The target was a DUF6894 domain-containing protein from Methylobacterium. Its binding site was a face of beta strands and adjoining loops, where nonpolar side chains lay among polar and charged ones. The starting design, an 85-residue minibinder, met this face with its first two helices and the loop between them.

Target sequence: MLRYFFDVHDSGPQFDDTGTELAGPDEAYAKAKSLLPDIASELIPTGGDQRMFMVLVRDENGHAVYSATLAFAGQRLQR

Starting binder sequence: NEEKEAIKKLVKTLKFFVELTEKYGEDFIEKYPDNPDIRKMVEIKVKLVKQFFKKELEKIRELLKSLGGSKEIEELIEKVFKLLQ

The predicted pose of the binder on its target:
């Protein structure tokens, strides 16, 4: 098992000091790809029309191994 | 008109995303000030995201031209291109 850290930024940073033990890098990529949509689904409905989320995945040696960005832009079409 | 107002809002949204991309990158780097790998990788990530926004902004400029243009919106577009350098 290897330990990975998932830092998320969504208008304020949340740095992961605990980490998660995973079988390897493919599992870390998969976790990052599920984490961002989960956070977005929780936060977008109660926020404004523009939101951006970014994750940085670090391994236990301090290397950045993955990053993803999710941007939401809503637009009212009726005045 | 509605189409030009939508384009203006989209350009403002891109400006906001560019500013956030830079801020998020800075916050990651500042958290790990003695980590050259994180600095290098985050700088690459920020550059790639900005290149994506630059391509989208070029498409928006073409759409604005097809709608007859707007001096105001063109000036805003130019400001955002400068942020994307």

All structures and effects described here were predicted by computation, with the binding interface as the basis for judgment, and none was measured. Each design was built on the best one so far, called the baseline, and compared with it. Substitutions always refer to binder residues.

Bearing the K9->Q/F28->M/Y32->V substitutions, the binder was predicted to bind the target far less strongly. In the starting design, K9 on helix 1 rested against target Q75, F28 lay across target D7, H9, F15, M54 and L56, and the loop residue Y32 hydrogen-bonded to target D7 and R58. The variant could not be placed reliably, so its contacts were unknown. Removing both aromatic rings was a plausible cause, though the substitutions were not separated.

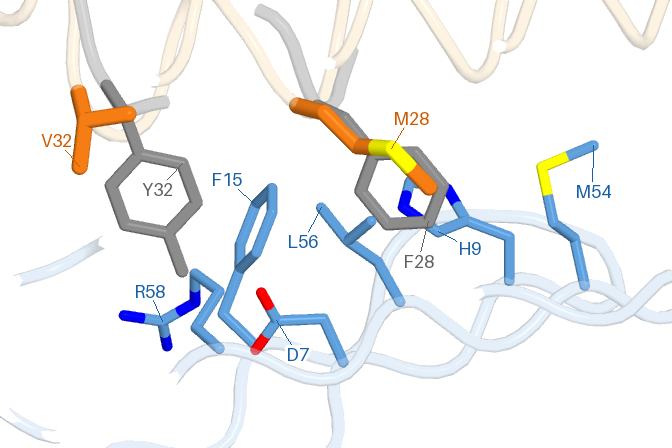
F28->M and Y32->V near target D7, H9, F15, M54, L56 and R58, with old side chains in gray, new ones in orange and target residues in blue. Only one of the repeated predictions is pictured each time, with dashes for its possible hydrogen bonds; the text follows the consensus of the predictions, so the two can differ.

Probably, F16->W left the binder binding less tightly. On helix 1, F16 had touched target Q50, and tryptophan reached further, to R51, M52 and A71. Despite some gains elsewhere, binder T13 lost its packing on target Q50, F17 on A73, and D37 on H63. The bulkier ring may have unsettled its neighbors, a reminder that added contact can carry a cost.

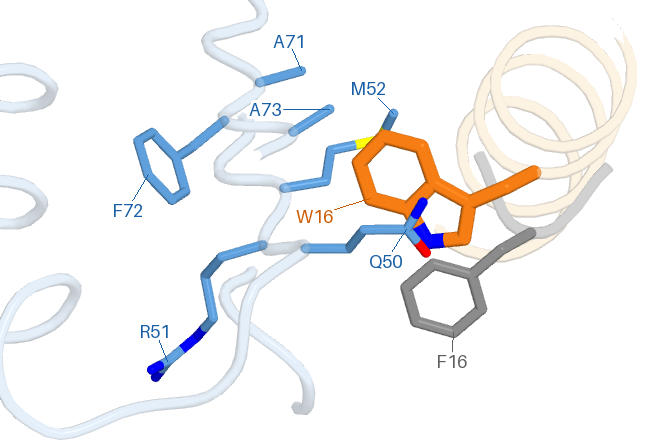
F16->W beside target Q50, R51, M52 and A71.

The short version for A6->I: likely no change in binding. Alanine, early in helix 1, only grazed target Q75, whereas isoleucine packed against Q75 and L77. A larger nonpolar group suited the leucine chemically, but the added contact brought no clear benefit, and the starting design remained the baseline.

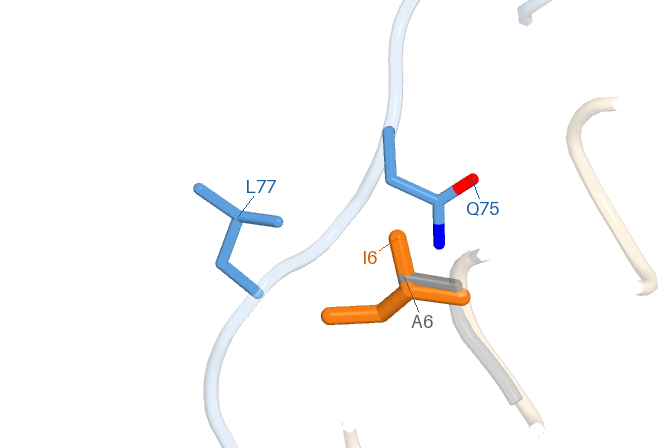
A6->I beside target Q75 and L77.

With Y24->I/I38->V/K45->Q, predicted binding went down. Y24 on helix 1 had hydrogen-bonded to the backbone of target S11 and M52. Isoleucine kept packing on H9, M52 and M54 but gave up those bonds and the contact with D10 and S11. On helix 2, V38 added target L56 to its contact with R58, and Q45 kept the hydrogen bond to target T69 while adding A68. The tyrosine was the most visible loss, although its share was uncertain.

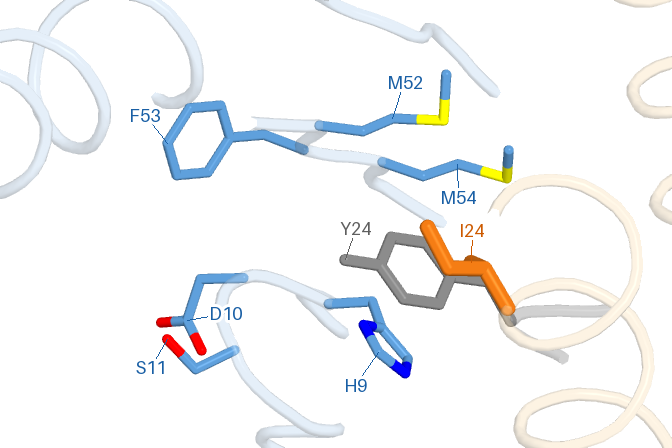
Y24->I among target H9, D10, S11, M52 and M54.

With D27->S/D37->G/I38->M in place, the binder plausibly bound the target worse. Serine at position 27 preserved the hydrogen bond to target H9, and M38 spread from target R58 to L56 and A64. Glycine, however, lost the packing on target H63 and the bond to the A64 backbone that D37 had supplied, and binder Y24 slipped off target D10 and S11. Glycine also tends to destabilize helices, which may have contributed.

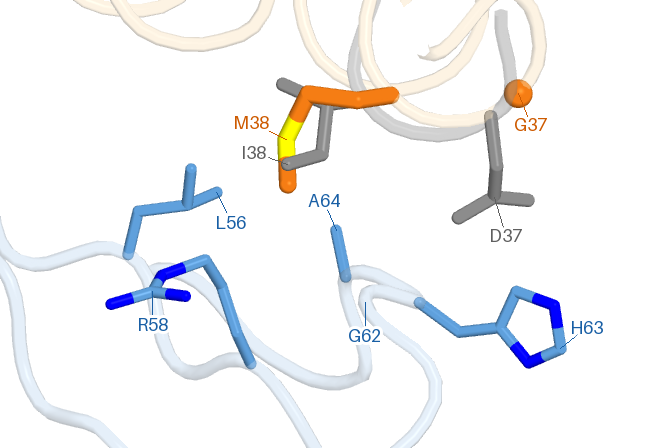
I38->M and D37->G near target L56, R58, H63 and A64.

Bearing the K45->H substitution, the binder was predicted to bind more strongly. The helix 2 lysine had packed on target M54 and S67 and hydrogen-bonded to T69. Histidine kept all of this and added A68, while binder F28 picked up target V8. Glutamine had made the same local contacts in a weaker design with other substitutions, so the contacts alone did not settle the matter. A compact, mostly neutral ring may have suited this uncharged patch better than a flexible, charged chain. This design became the baseline.

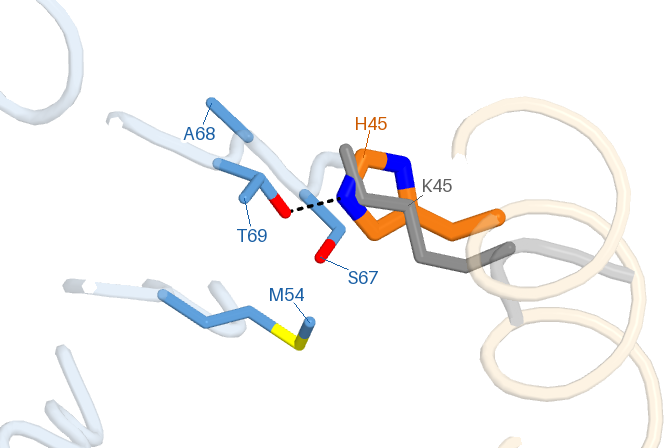
K45->H against target M54, S67, A68 and T69.

Probably, D27->Y left the binder binding much less tightly. Aspartate on helix 1 had hydrogen-bonded to target H9, and tyrosine only packed against it. Binder Y24 also lost target D10, and F28 lost V8. Since serine had kept the bond, the position seemed suited to a short polar side chain, with a large ring perhaps disturbing the nearby aromatics.

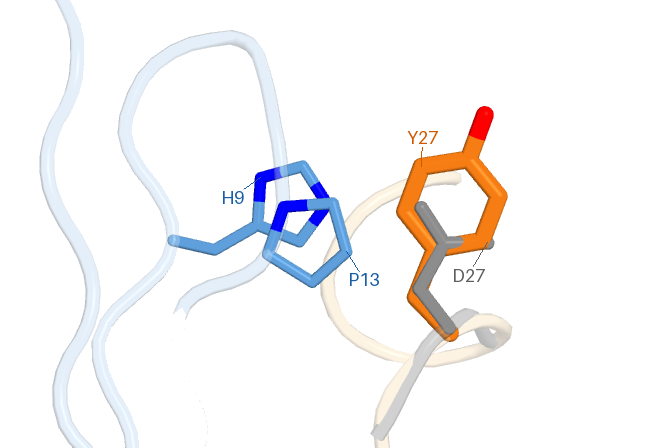
D27->Y near target H9 and P13.

The short version for K9->G/F17->L/Y24->I: likely much worse binding. All three sat on helix 1. Glycine nearly lost touch with target Q75. F17 had covered target Q50, M52, A71 and A73, but leucine reached only M52. I24 again lacked the tyrosine's backbone hydrogen bonds. The helix thus gave up contact along much of its length, and no single substitution could be blamed.

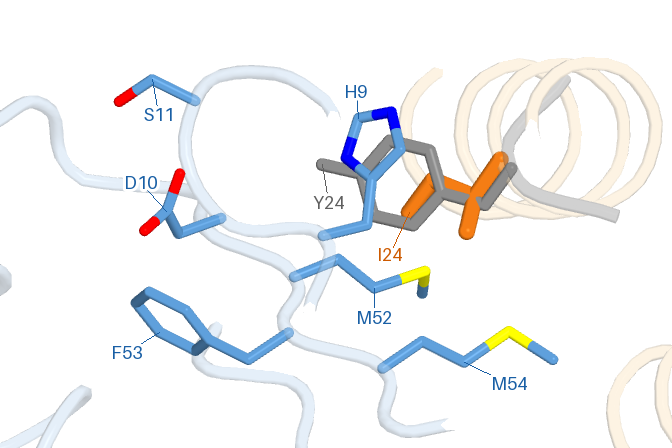
Y24->I near target H9, D10, S11, M52 and M54.

Under V42->I, predicted binding stayed put. Valine on helix 2 packed against target L56, and isoleucine did the same. Both are branched and nonpolar, and the extra carbon was apparently accommodated without finding a new partner. The baseline kept valine.

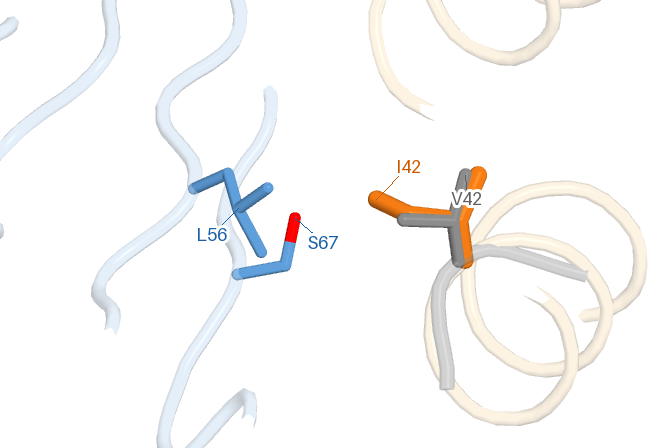
V42->I near target L56 and S67.

With F17->N/V42->K/H45->V in place, the binder plausibly bound far worse. No dependable binding arrangement emerged, so only the chemistry could be weighed. Asparagine replaced the ring over target M52, A71 and A73 with a small polar group, lysine put a charge where valine had met target L56, and valine lacked any side-chain group to bond with target T69. Any of these could have mattered.

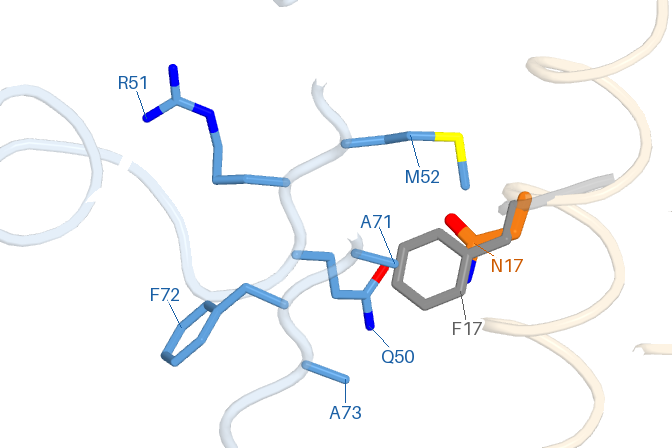
F17->N near target Q50, M52, A71 and A73, with the variant laid onto the earlier design's pose.

Bearing the F28->H substitution, the binder was expected to bind less strongly. Histidine held on to target D7, F15 and L56 but lost V8, H9 and M54. Binder Y24 traded its bond to the target S11 backbone for bonds to the V55 backbone and S67, and T13 lost its bond to target Q50. A smaller, more polar ring seemed to fill this partly nonpolar patch less well than phenylalanine.

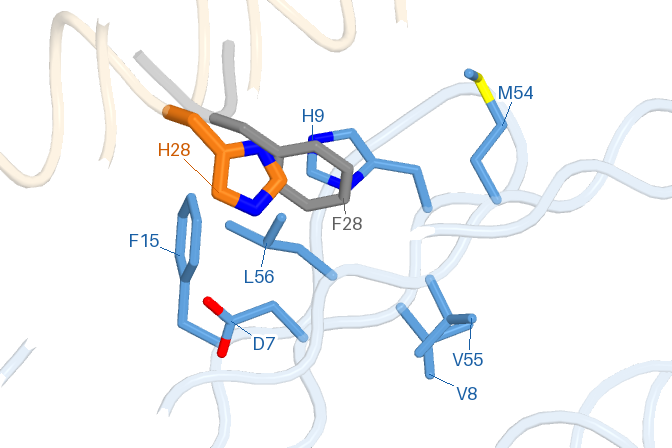
F28->H among target D7, V8, H9, F15, M54 and L56.

Probably, Y24->S left the binder binding less tightly. Serine formed a hydrogen bond to target H9 and still touched M54, and binder D27 gained target P13. Yet the contacts with target D10, S11 and M52 were gone, including the backbone bonds. Serine offered a hydroxyl without the reach and isoleucine had offered bulk without a hydroxyl, suggesting that tyrosine served by providing both.

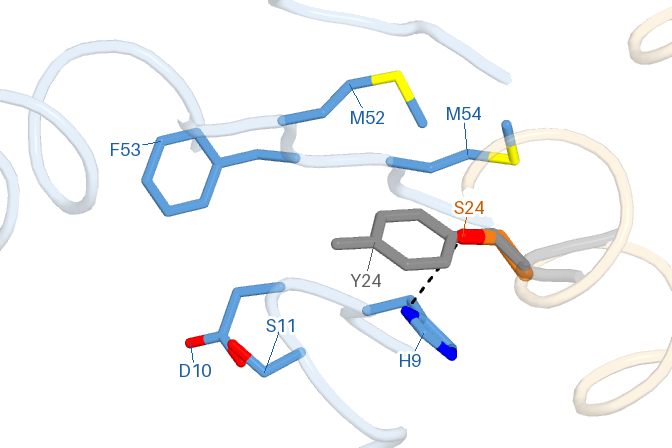
Y24->S near target H9, D10, S11, M52 and M54.

The short version for L20->M: binding likely about the same. Both side chains packed from helix 1 onto target M52, while binder F17 exchanged a contact with target Q50 for one with F72. Either medium-sized nonpolar residue appeared adequate here, and leucine was retained.

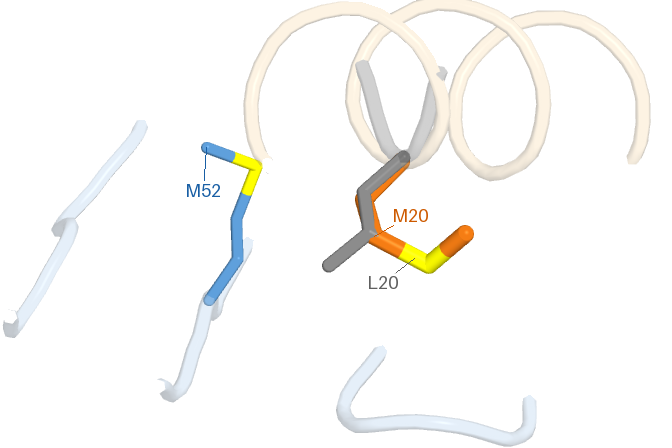
L20->M against target M52.

With Y32->Q, predicted binding dropped sharply. From the loop between the helices, tyrosine had hydrogen-bonded to target D7 and R58 and packed on the arginine. Glutamine only brushed R58. An amide can form hydrogen bonds too, but it presumably lacked the reach and rigid, flat surface needed to engage this charged pair. The result also fitted the earlier decline of the design containing Y32->V.

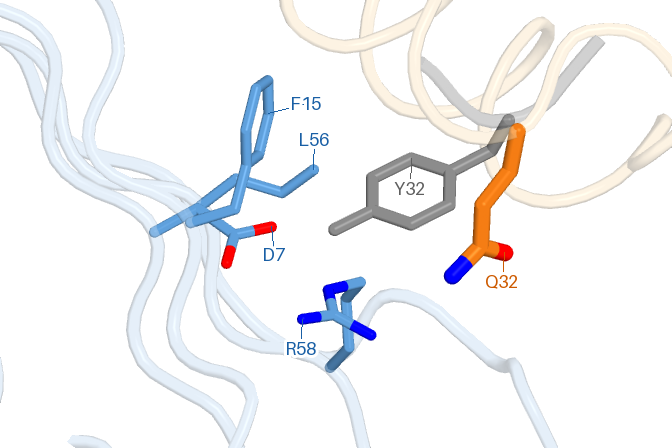
Y32->Q near target D7, F15, L56 and R58.

With I38->V in place, the binder plausibly bound the target equally well. Isoleucine on helix 2 had packed on target R58, whereas valine sat only lightly against L56, R58, G62 and A64. Binder Y32 gained packing on target D7, which may have compensated. Close contact from position 38 seemed dispensable, and the baseline did not change.

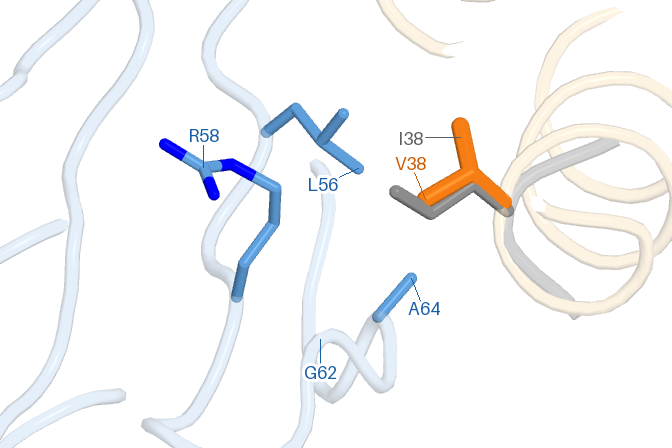
I38->V near target L56, R58, G62 and A64.

Bearing the V42->W substitution, the binder was predicted to bind far less strongly. Tryptophan left target L56 and lay against M54 and S67 instead. Binder H45 gained a hydrogen bond to target S67, but F17 lost target Q50 and F28 lost V8. Given that isoleucine had been tolerated, the ring was probably too large for the space over L56.

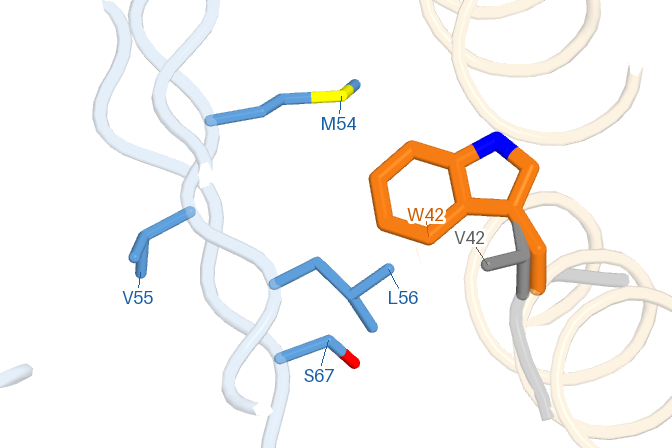
V42->W among target M54, V55, L56 and S67.

Probably, T13->I/F28->Y/F53->H left the binder binding less tightly. I13 still packed on target Q50 but could not hydrogen-bond to it. Y28 kept most of the phenylalanine's packing and added bonds to the backbone of target D7, H9 and M54. On helix 2, H53 lost the contact that binder F53 had made with target M52. The new bonds did not rescue the combination, and the effect of Y28 alone remained unknown.

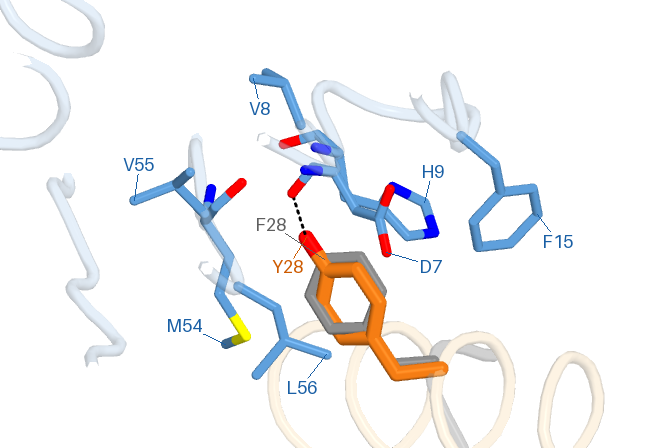
F28->Y among target D7, V8, H9, F15, M54 and L56.

The short version for I38->T: likely worse binding. Threonine gave up packing on target R58 and hydrogen-bonded to the backbone of G62, while binder F28 lost target V8. The comparison with valine was informative, because the two have nearly the same shape and valine had been tolerated. That pointed to polarity as the cause, with the new bond perhaps failing to repay the cost of shielding a hydroxyl from water.

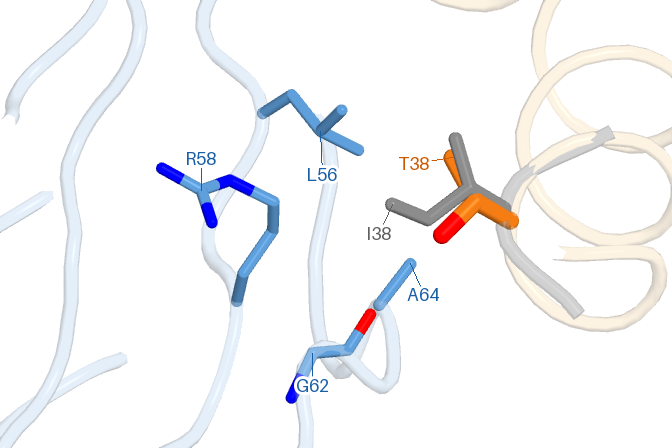
I38->T near target L56, R58, G62 and A64.

With E2->F/A6->I/F16->I, predicted binding went up. In the baseline, neither E2 nor A6 made lasting contact with the target. F2 now packed on target L77 and R79, and I6 on Q75 and L77, extending the interface to the start of helix 1, while I16 gave up the contact with target Q50. A6->I alone had made no clear difference in the starting design. F2 and I6 may have worked together around L77, but neither E2->F nor F16->I was tested separately. All three substitutions were carried forward.

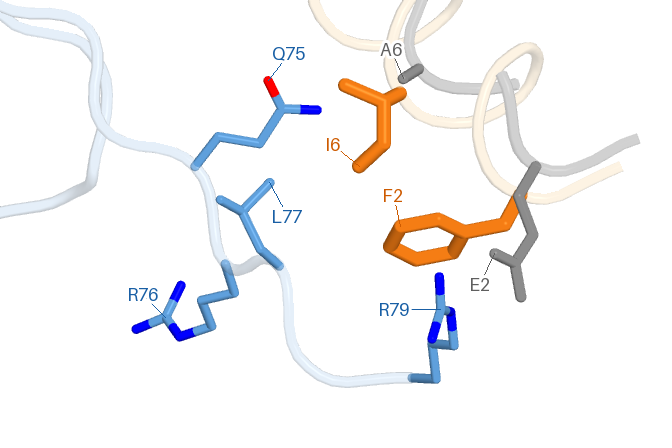
A6->I and E2->F beside target Q75, R76, L77 and R79.

This last design was the best overall. It differed from the start by E2->F/A6->I/F16->I/K45->H, had a confidently modelled interface, and was predicted to bind more strongly than the starting binder.

Final binder sequence: NFEKEIIKKLVKTLKIFVELTEKYGEDFIEKYPDNPDIRKMVEIHVKLVKQFFKKELEKIRELLKSLGGSKEIEELIEKVFKLLQ

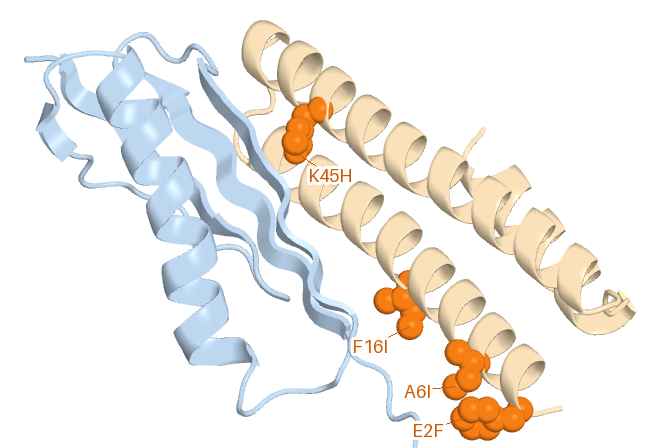
The final complex, with the target in pale blue, the binder in pale orange and the side chains that differ from the start as orange spheres.

Taken together, the predictions favored aromatic binder residues at the heart of the interface: Y24 reaching the backbone of target S11 and M52, F28 covering the patch around target F15, M54 and L56, and Y32 engaging target D7 and R58. They favored a short polar residue such as D27 beside target H9, and histidine over lysine at position 45, next to target T69. Binder F17, over target M52, A71 and A73, also looked worth keeping, as did the hydrogen bonds from T13 and D37, although these residues were changed only in combinations.

Around that core, the predictions favored modest nonpolar side chains in the binder: leucine or methionine at position 20, and valine or isoleucine at 38 and 42. Larger nonpolar residues at 2 and 6, facing target L77, were favored as a set with isoleucine at 16. The changes to avoid were tryptophan at 16 or 42, tyrosine at 27, threonine at 38, and smaller polar replacements for the rings at 24, 28 and 32.